# Side-chain changes in a minibinder against a peptidase inhibitor family I36 protein

The site on this peptidase inhibitor family I36 protein from Pseudonocardiaceae posed a mixed chemical problem. Its strands carried both charged and aliphatic side chains, and its loops were rich in glycine and proline. A binder had to cover the nonpolar surface without leaving nearby charges buried and unpaired. All structures and binding outcomes here were computed, and none was measured at the bench.

Target sequence: MAATATAVAAVALAWAPANAASAGGTTCLLLAGGGARCTADNAEAERIAAANTHVVTVWENPGYTGVGIQYFKPGGGCTAESDFSPADYGFDIPLLNGARWVSSVRKVDTGHCNWVLVGPSGGRSTEVEGDWPRLSELGDGWDNRAVRILVD

Starting minibinder, 93 residues: SSYLRELLRQPRSEGSREWYRSEAEFWEKAFNQSLEALRSKKGTLSDAQRERLIEDAVDAFEMYEVFLSLANGDPRPASDEELEAMRRELEAI

A model of the two together, with the target as the first chain:
């Protein structure tokens, strides 16, 4: 079995640009100190899901379809108090084919994990307490804009 | 932007410098993502796509400069001249 020989490949995948690793269903875990480590490998994704809290999924298309990224954080779920500090709960959203792409966001069913999008100029969306199936209808339009999602 | 103005107005502490460096690093990565797309997709981008990447890179540069200056304890936004110079460099790619 060659699985043990590929530990270097797993580290190399973690260092690749996220858009190179994110095609077709990706799972990302928030790292201590910010940033995230992402994988498209199902076994690694299952290990992440078993040990961490799924807070949001971002989707390429309206209606929660297309390329998606599932974001996890260590520890328990969110509290009802929200300050949206990027250092605590900020997830980078990688480019897809050189472009911004997120068009819908699905909140995990349990907990108090609300979310806010951050745009290319640092501006923030209104806070959302649930799913949002069409980001063009959020505020003054957030389709294909987000560079980061804050969850709190 | 109002977010940047409010950020520059806030009191600063040593704990905040670590956060400011982390934010500067994020915006540096965002800038480099846009820059790499401009370089690697040269000739295949539509005019609109190219303009959007340039705008995003200039915005990321502005964010980077603010957070870097906060991390260094000398809070300053990038000047309009600096932003325009960056835009001109990007347009030359």
């Amino acid at each position: 079995m060659a699985a043990t020989a590929t530990a270097v490949a797993a580290v190399a995948l973690a260092w690749a640009p996220a858009n190179a690793a994110s095609a077709g269903g990706t799972t990302c875990l928030l790292l201590a100190g910010g940033g995230a480590r992402c994988t498209a490998d199902n076994a690694e994704a299952e290990r992440i899901a078993a040990a961490n809290t799924h807070v949001v999924t971002v989707w390429e298309n309206p209606g929660y379809t297309g390329v998606g990224i599932q974001y996890f954080k260590p520890g328990g779920g969110c509290t009802a108090e929200s300050d949206f500090s990027p250092a605590d709960y900020g997830f980078d959203i990688p480019l897809l084919n050189g472009a911004r792409w997120v068009s819908s966001v699905r909140k995990v069913d349990t907990g108090h994990c609300n979310w806010v999008l951050v745009g290319p100029s640092g501006g923030r969306s209104t806070e959302v307490e649930g799913d949002w199936p069409r980001l063009s209808e959020l505020g003054d339009g957030w389709d294909n804009r987000a560079v980061r999602i804050l969850v709190d | 932007s109002s977010y940047l103005r409010e950020l520059l107005r806030q009191p600063r502490s040593e704990g905040s410098r670590e956060w400011y460096r982390s934010e500067a690093e994020f915006w540096e990565k965002a800038f480099n993502q846009s820059l790499e797309a401009l370089r690697s997709k040269k000739g295949t981008l539509s005019d609109a796509q190219r303009e959007r990447l340039i705008e995003d890179a200039v915005d990321a540069f502005e964010m980077y400069e603010v957070f870097l200056s906060l991390a260094n304890g000398d809070p300053r936004p990038a000047s309009d001249e600096e932003l325009e110079a960056m835009r001109r460099e990007l347009e030359a790619i």

In the starting model, binder helix 2 laid W19, F26 and W27 against the target, with polar contacts from E23, K29 and Q33 and further packing from K41. Binder helix 3 placed D56, D59 and M63 along the target loop from P120 to G122.

## W19L and F26E

This pair of helix 2 changes was predicted to be deleterious relative to the starting design. Binder W19 had rested on target P86, and binder F26 on target D92, V147 and R148. The mutant could not be placed reliably. Loss of aromatic surface was a plausible cause, but the two effects could not be separated.

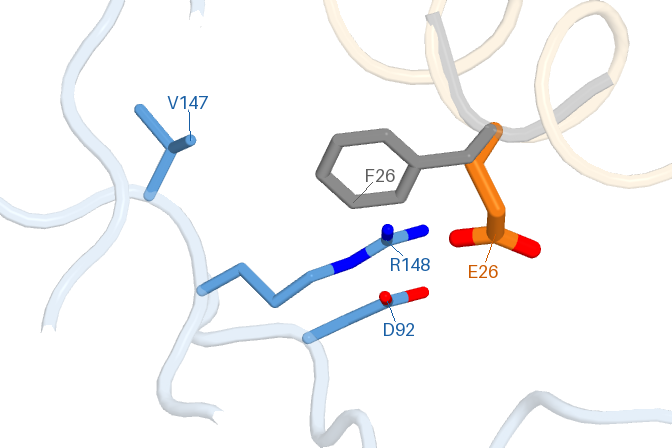
F26E overlaid on the earlier pose near target D92, V147 and R148, with the old side chain gray, the new one orange and target residues blue. Only one of the repeated predictions is pictured each time, with dashes for its possible hydrogen bonds; the discussion ignores those that don't recur across predictions.

## K41R and D59N

The calculation disfavored K41R with D59N. Binder K41 had lain against target N97 and G98, and binder D59 against target S121. One change enlarged a cationic group and the other removed a negative charge. With no dependable model of the new complex, neither could be singled out.

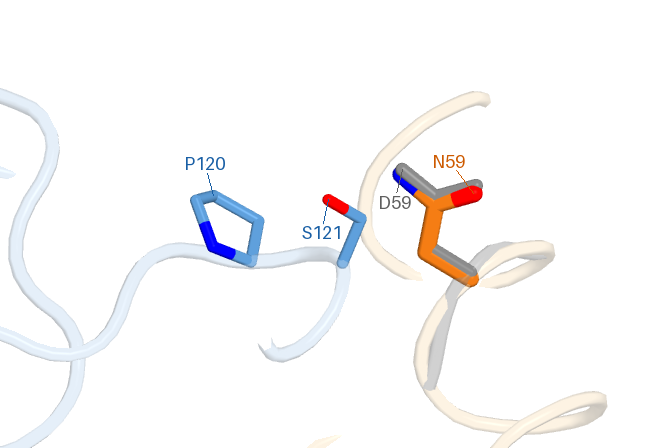
D59N overlaid on the earlier pose, beside target P120 and S121.

## F26N

The predicted effect of F26N alone was negative, and the binder's position became uncertain. The phenyl ring had spanned target D92, V147 and R148. A small, polar amide probably could not cover the valine and the aliphatic part of the arginine as the ring had.

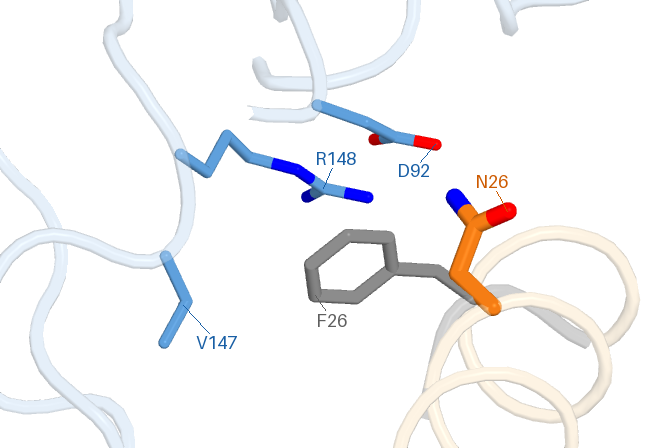
F26N in the earlier pose, with target D92, V147 and R148.

## L53I and D56L

Changing helix 3 by L53I and D56L gave a mutant that was inferior by the score. Binder L53 had grazed target G98, while binder D56 had sat against target P120. Leucine might seem a natural partner for proline, yet no reliable arrangement emerged, and the old contacts did not explain why.

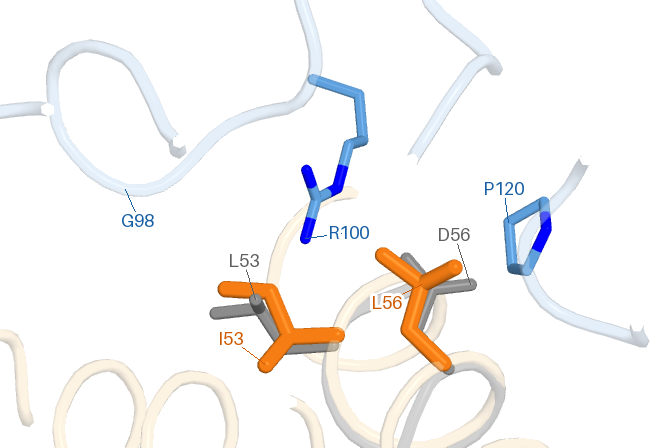
D56L and L53I superimposed on the earlier pose, near target G98, R100 and P120.

## E23Q

E23Q was predicted to be damaging. Binder E23, in helix 2, had formed a salt bridge with target R148, and the mutant had no well-defined placement. Because glutamine keeps roughly the shape of glutamate, the result suggested that the negative charge itself mattered.

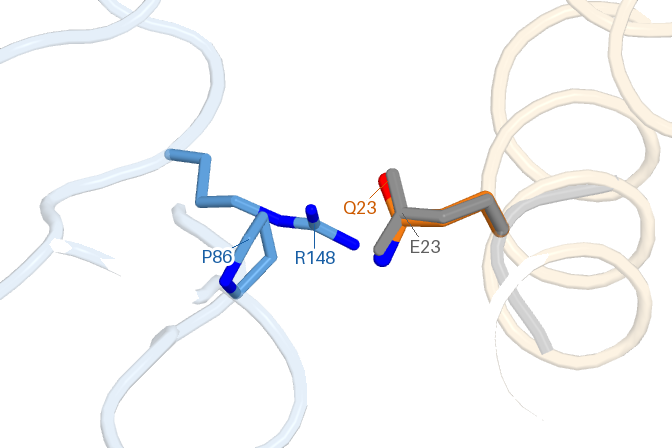
E23Q laid onto the earlier pose, with target P86 and R148.

## K41L

K41L was predicted to be strongly beneficial and was carried forward in the best design so far. In binder helix 2, the lysine had contacted target N97 and G98, whereas the leucine contacted only N97. Added contacts therefore did not explain the gain. Leucine may have avoided the cost of partly desolvating an unpaired charge against this loop.

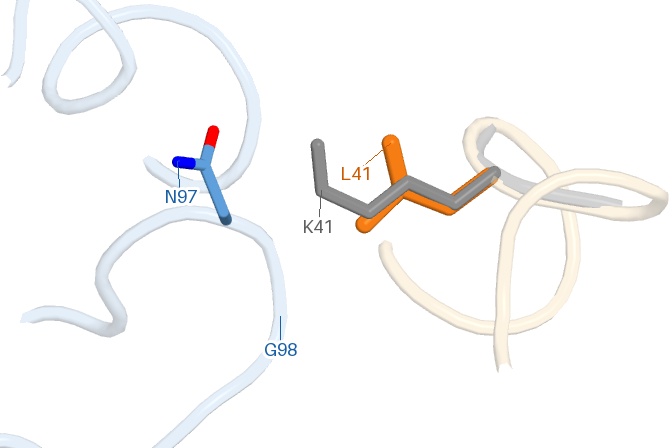
K41L beside target N97 and G98, with the old binder laid onto the new pose.

## Y3I

Against the K41L design, Y3I in helix 1 was predicted to be neutral and was not kept. The tyrosine had leaned on target G122, while the isoleucine only brushed target S121. The binder shifted, its W19 leaving target P86 and its M63 leaving target G122, apparently at little net cost.

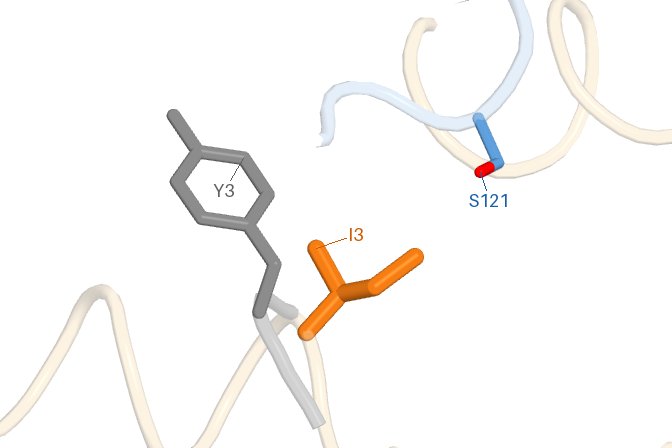
Y3I near target S121, with the old binder laid onto the new pose.

## E23I and L53Q

Together, E23I and L53Q were strongly disfavored by the calculation, which found no trustworthy binding mode. The first change removed the carboxylate paired with target R148. The second put an amide where leucine had lightly touched target L95 and G98. The lost charge fitted the E23Q result, although either change could have contributed.

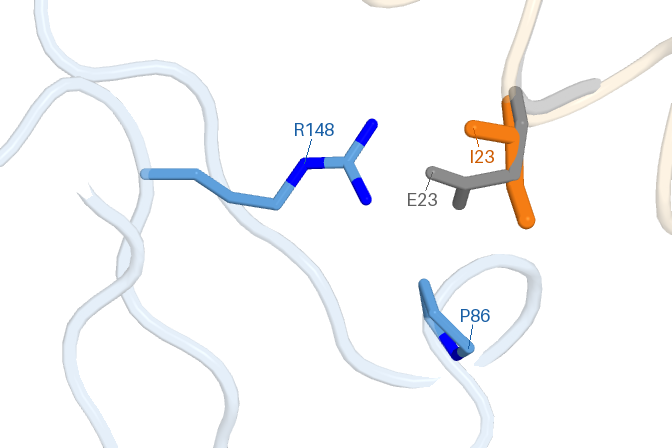
E23I overlaid on the earlier pose, near target P86 and R148.

## L53A

The single change L53A was far inferior by the score. Alanine made no stable contact where leucine had skimmed target L95 and G98, and a new contact between binder A37 and target G98 did not compensate. So large a penalty for such light contacts suggested that the leucine might also support the packing of the binder's own helices.

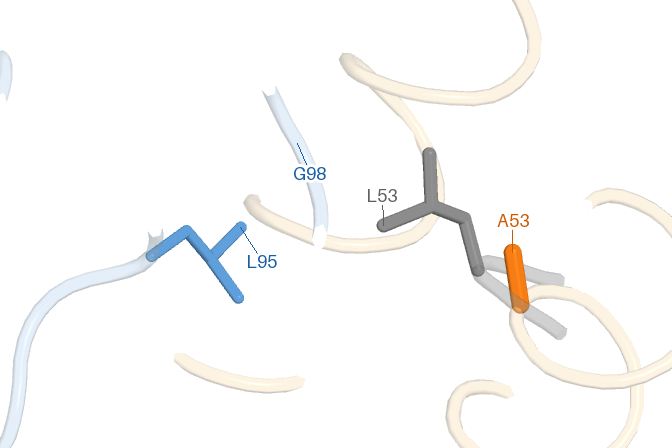
L53A with target L95 and G98.

## W27L and S34K

W27L with S34K had a strongly negative predicted effect, and the mutant's placement was unresolved. Binder W27 had covered target V118, P120, G122 and V147, a largely nonpolar patch probably too broad for leucine. S34K also introduced a charge where serine had just reached target L95, so the loss could not be assigned to one change.

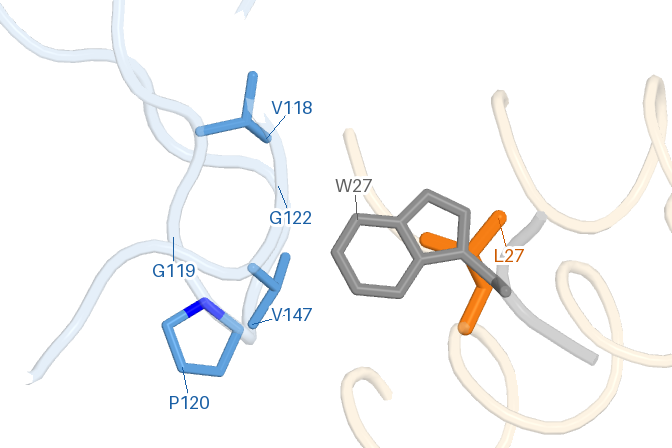
W27L against target V118, G119, P120, G122 and V147.

## D59Y and M63K

The helix 3 pair D59Y and M63K was predicted to be severely damaging. Both original residues had lain against target S121, and the methionine also met target G122. No reliable complex was obtained. A bulky ring, a new positive charge or both may have fitted poorly against these small loop residues.

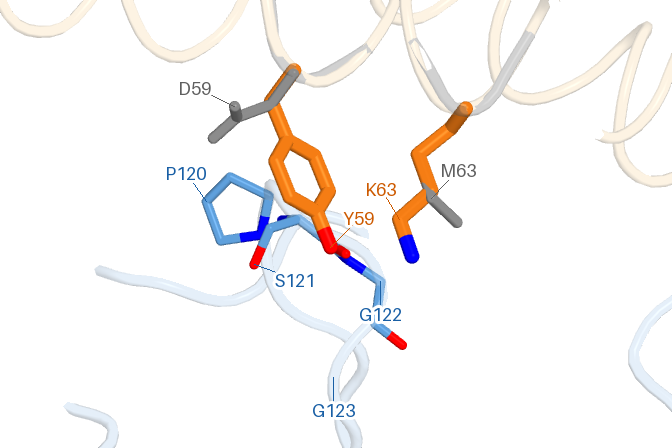
D59Y and M63K in the earlier pose, along target P120, S121, G122 and G123.

## E23Q and L53M

The calculation heavily disfavored E23Q combined with L53M and left the binder's orientation in doubt. The acidic partner of target R148 was again removed, while a flexible methionine replaced the leucine near target L95 and G98. Since E23Q had already been unfavorable alone, this mutant said little about methionine itself.

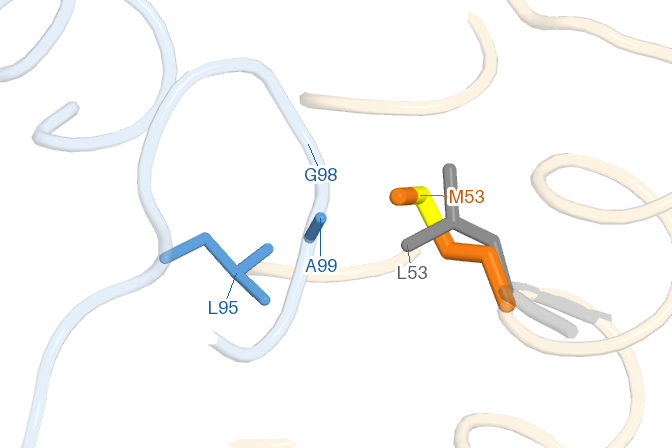
L53M superimposed on the earlier pose, beside target L95, G98 and A99.

## W19Y and S34N

W19Y with S34N was predicted to be advantageous, and both joined K41L in the best design so far. Tyrosine kept an aromatic ring on target P86, a common pairing with proline, and asparagine touched target L95 as lightly as serine had. The binder shifted, but these unchanged contacts did not reveal which change helped or why.

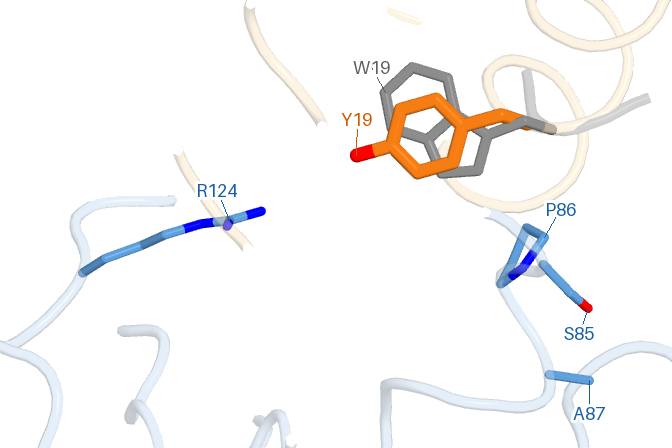
W19Y among target S85, P86, A87 and R124.

## E23W

On this new background, E23W was predicted to be highly deleterious. The glutamate's salt bridge to target R148 was removed, and no credible placement remained. Tryptophan can stack on arginine, but here it apparently could not stand in for the charge pair, and its bulk may have added to the penalty.

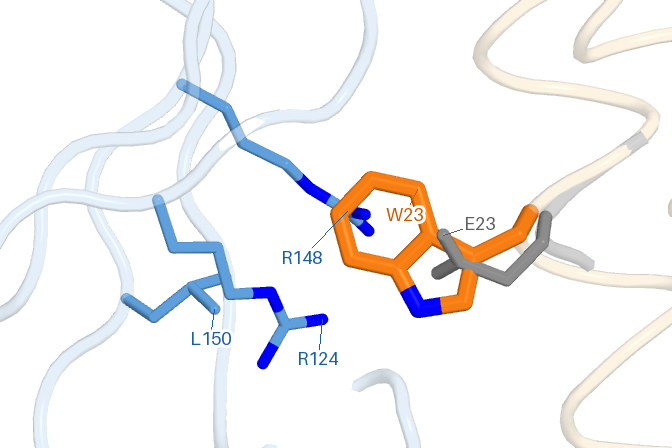
E23W laid onto the earlier pose, with target R124, R148 and L150.

## K29R and Q33E

The mutant carrying K29R and Q33E in helix 2 was superior by the score and became the best design so far. Binder R29 retained the lysine's packing against target W15 and its salt bridge to target D92. Binder Q33 had by this stage only glanced off target L95 and R100. In its place, E33 packed against target P94 and L95, hydrogen-bonded to the L95 backbone and formed a salt bridge with target R100.

The binder also shifted, settling its L53 onto target L95 and giving its D59 a hydrogen bond to target S121. The new contacts pointed to the glutamate, whose carboxylate suits both an arginine and a backbone amide, but neither change was tested alone.

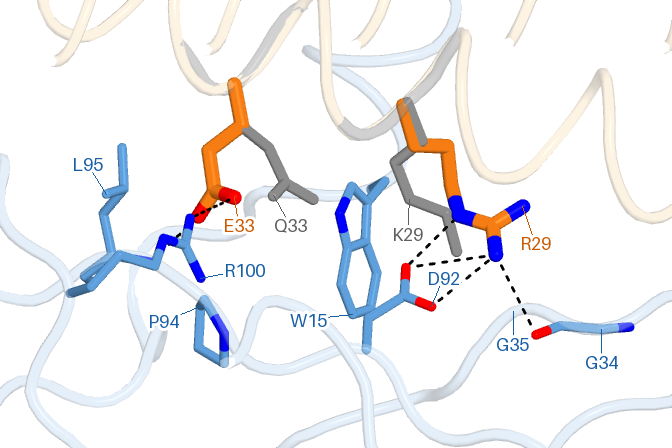
Q33E and K29R near target W15, D92, P94, L95 and R100, with the old binder laid onto the new pose.

## S16M and W27F

The predicted effect of S16M with W27F was negative. Binder position 16 made no persistent target contact as either residue. At binder position 27, phenylalanine still reached target G122 but lost target V118, P120 and V147. The smaller ring was thus the likelier cause, though an indirect effect of the methionine was not excluded.

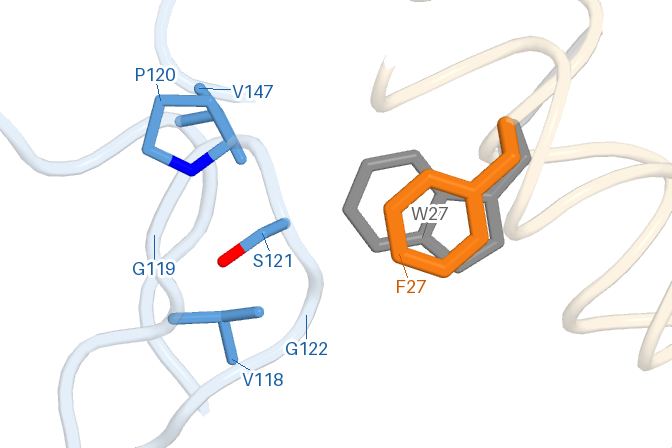
W27F with target V118, G119, P120, S121, G122 and V147.

## D56E and Y64M

D56E and Y64M, both in helix 3, were predicted to be tolerated, with no clear gain, and were not carried forward. Binder E56 stayed on target P120 and added a salt bridge to target R100, while binder position 64 remained without steady contact. Binder N34 gained a hydrogen bond to target R100, and binder M63 lost its contact with target S121. The new bonds may have added little because that arginine was already paired with binder E33.

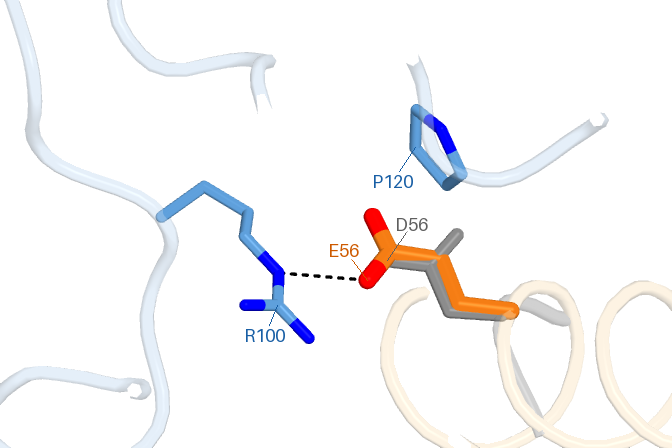
D56E with target R100 and P120.

## The design with W19Y, K29R, Q33E, S34N and K41L

The best design overall combined these five helix 2 changes. It was far superior to the starting design by the score, and its interface was predicted with confidence.

Final sequence: SSYLRELLRQPRSEGSREYYRSEAEFWERAFNENLEALRSLKGTLSDAQRERLIEDAVDAFEMYEVFLSLANGDPRPASDEELEAMRRELEAI

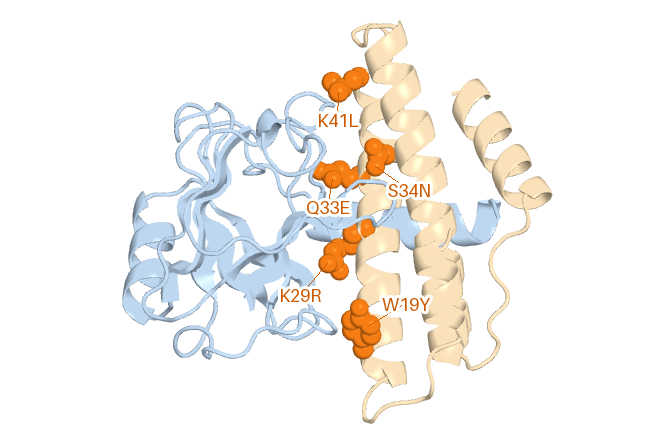
The whole final complex, with the target pale blue, the binder pale orange and side chains that differ from the start as orange spheres.

The predictions favored an aromatic core on binder helix 2: Y19 on target P86, F26 across target D92, V147 and R148, and a full-sized tryptophan at binder position 27 over target V118, P120, G122 and V147. Around it they favored complementary charges, with binder E23 facing target R148, binder R29 facing target D92 and binder E33 facing target R100. Leucine was preferred to lysine at binder position 41, although it was not among the final contacts, and to alanine at binder position 53, beside target L95. Binder D56, D59 and M63 completed the interface along the target loop from P120 to G122.

The calculation disfavored every mutant that removed the acid at binder position 23, shrank or removed the rings at 26 and 27, or replaced binder L53, D59 or M63. The evidence was most direct for positions 23, 26 and 53, which were each changed alone, while the others were altered only in pairs. Overall, the predictions favored broad nonpolar cover and an opposite charge for each of target D92, R100 and R148, with no clear reward for a second acid at R100.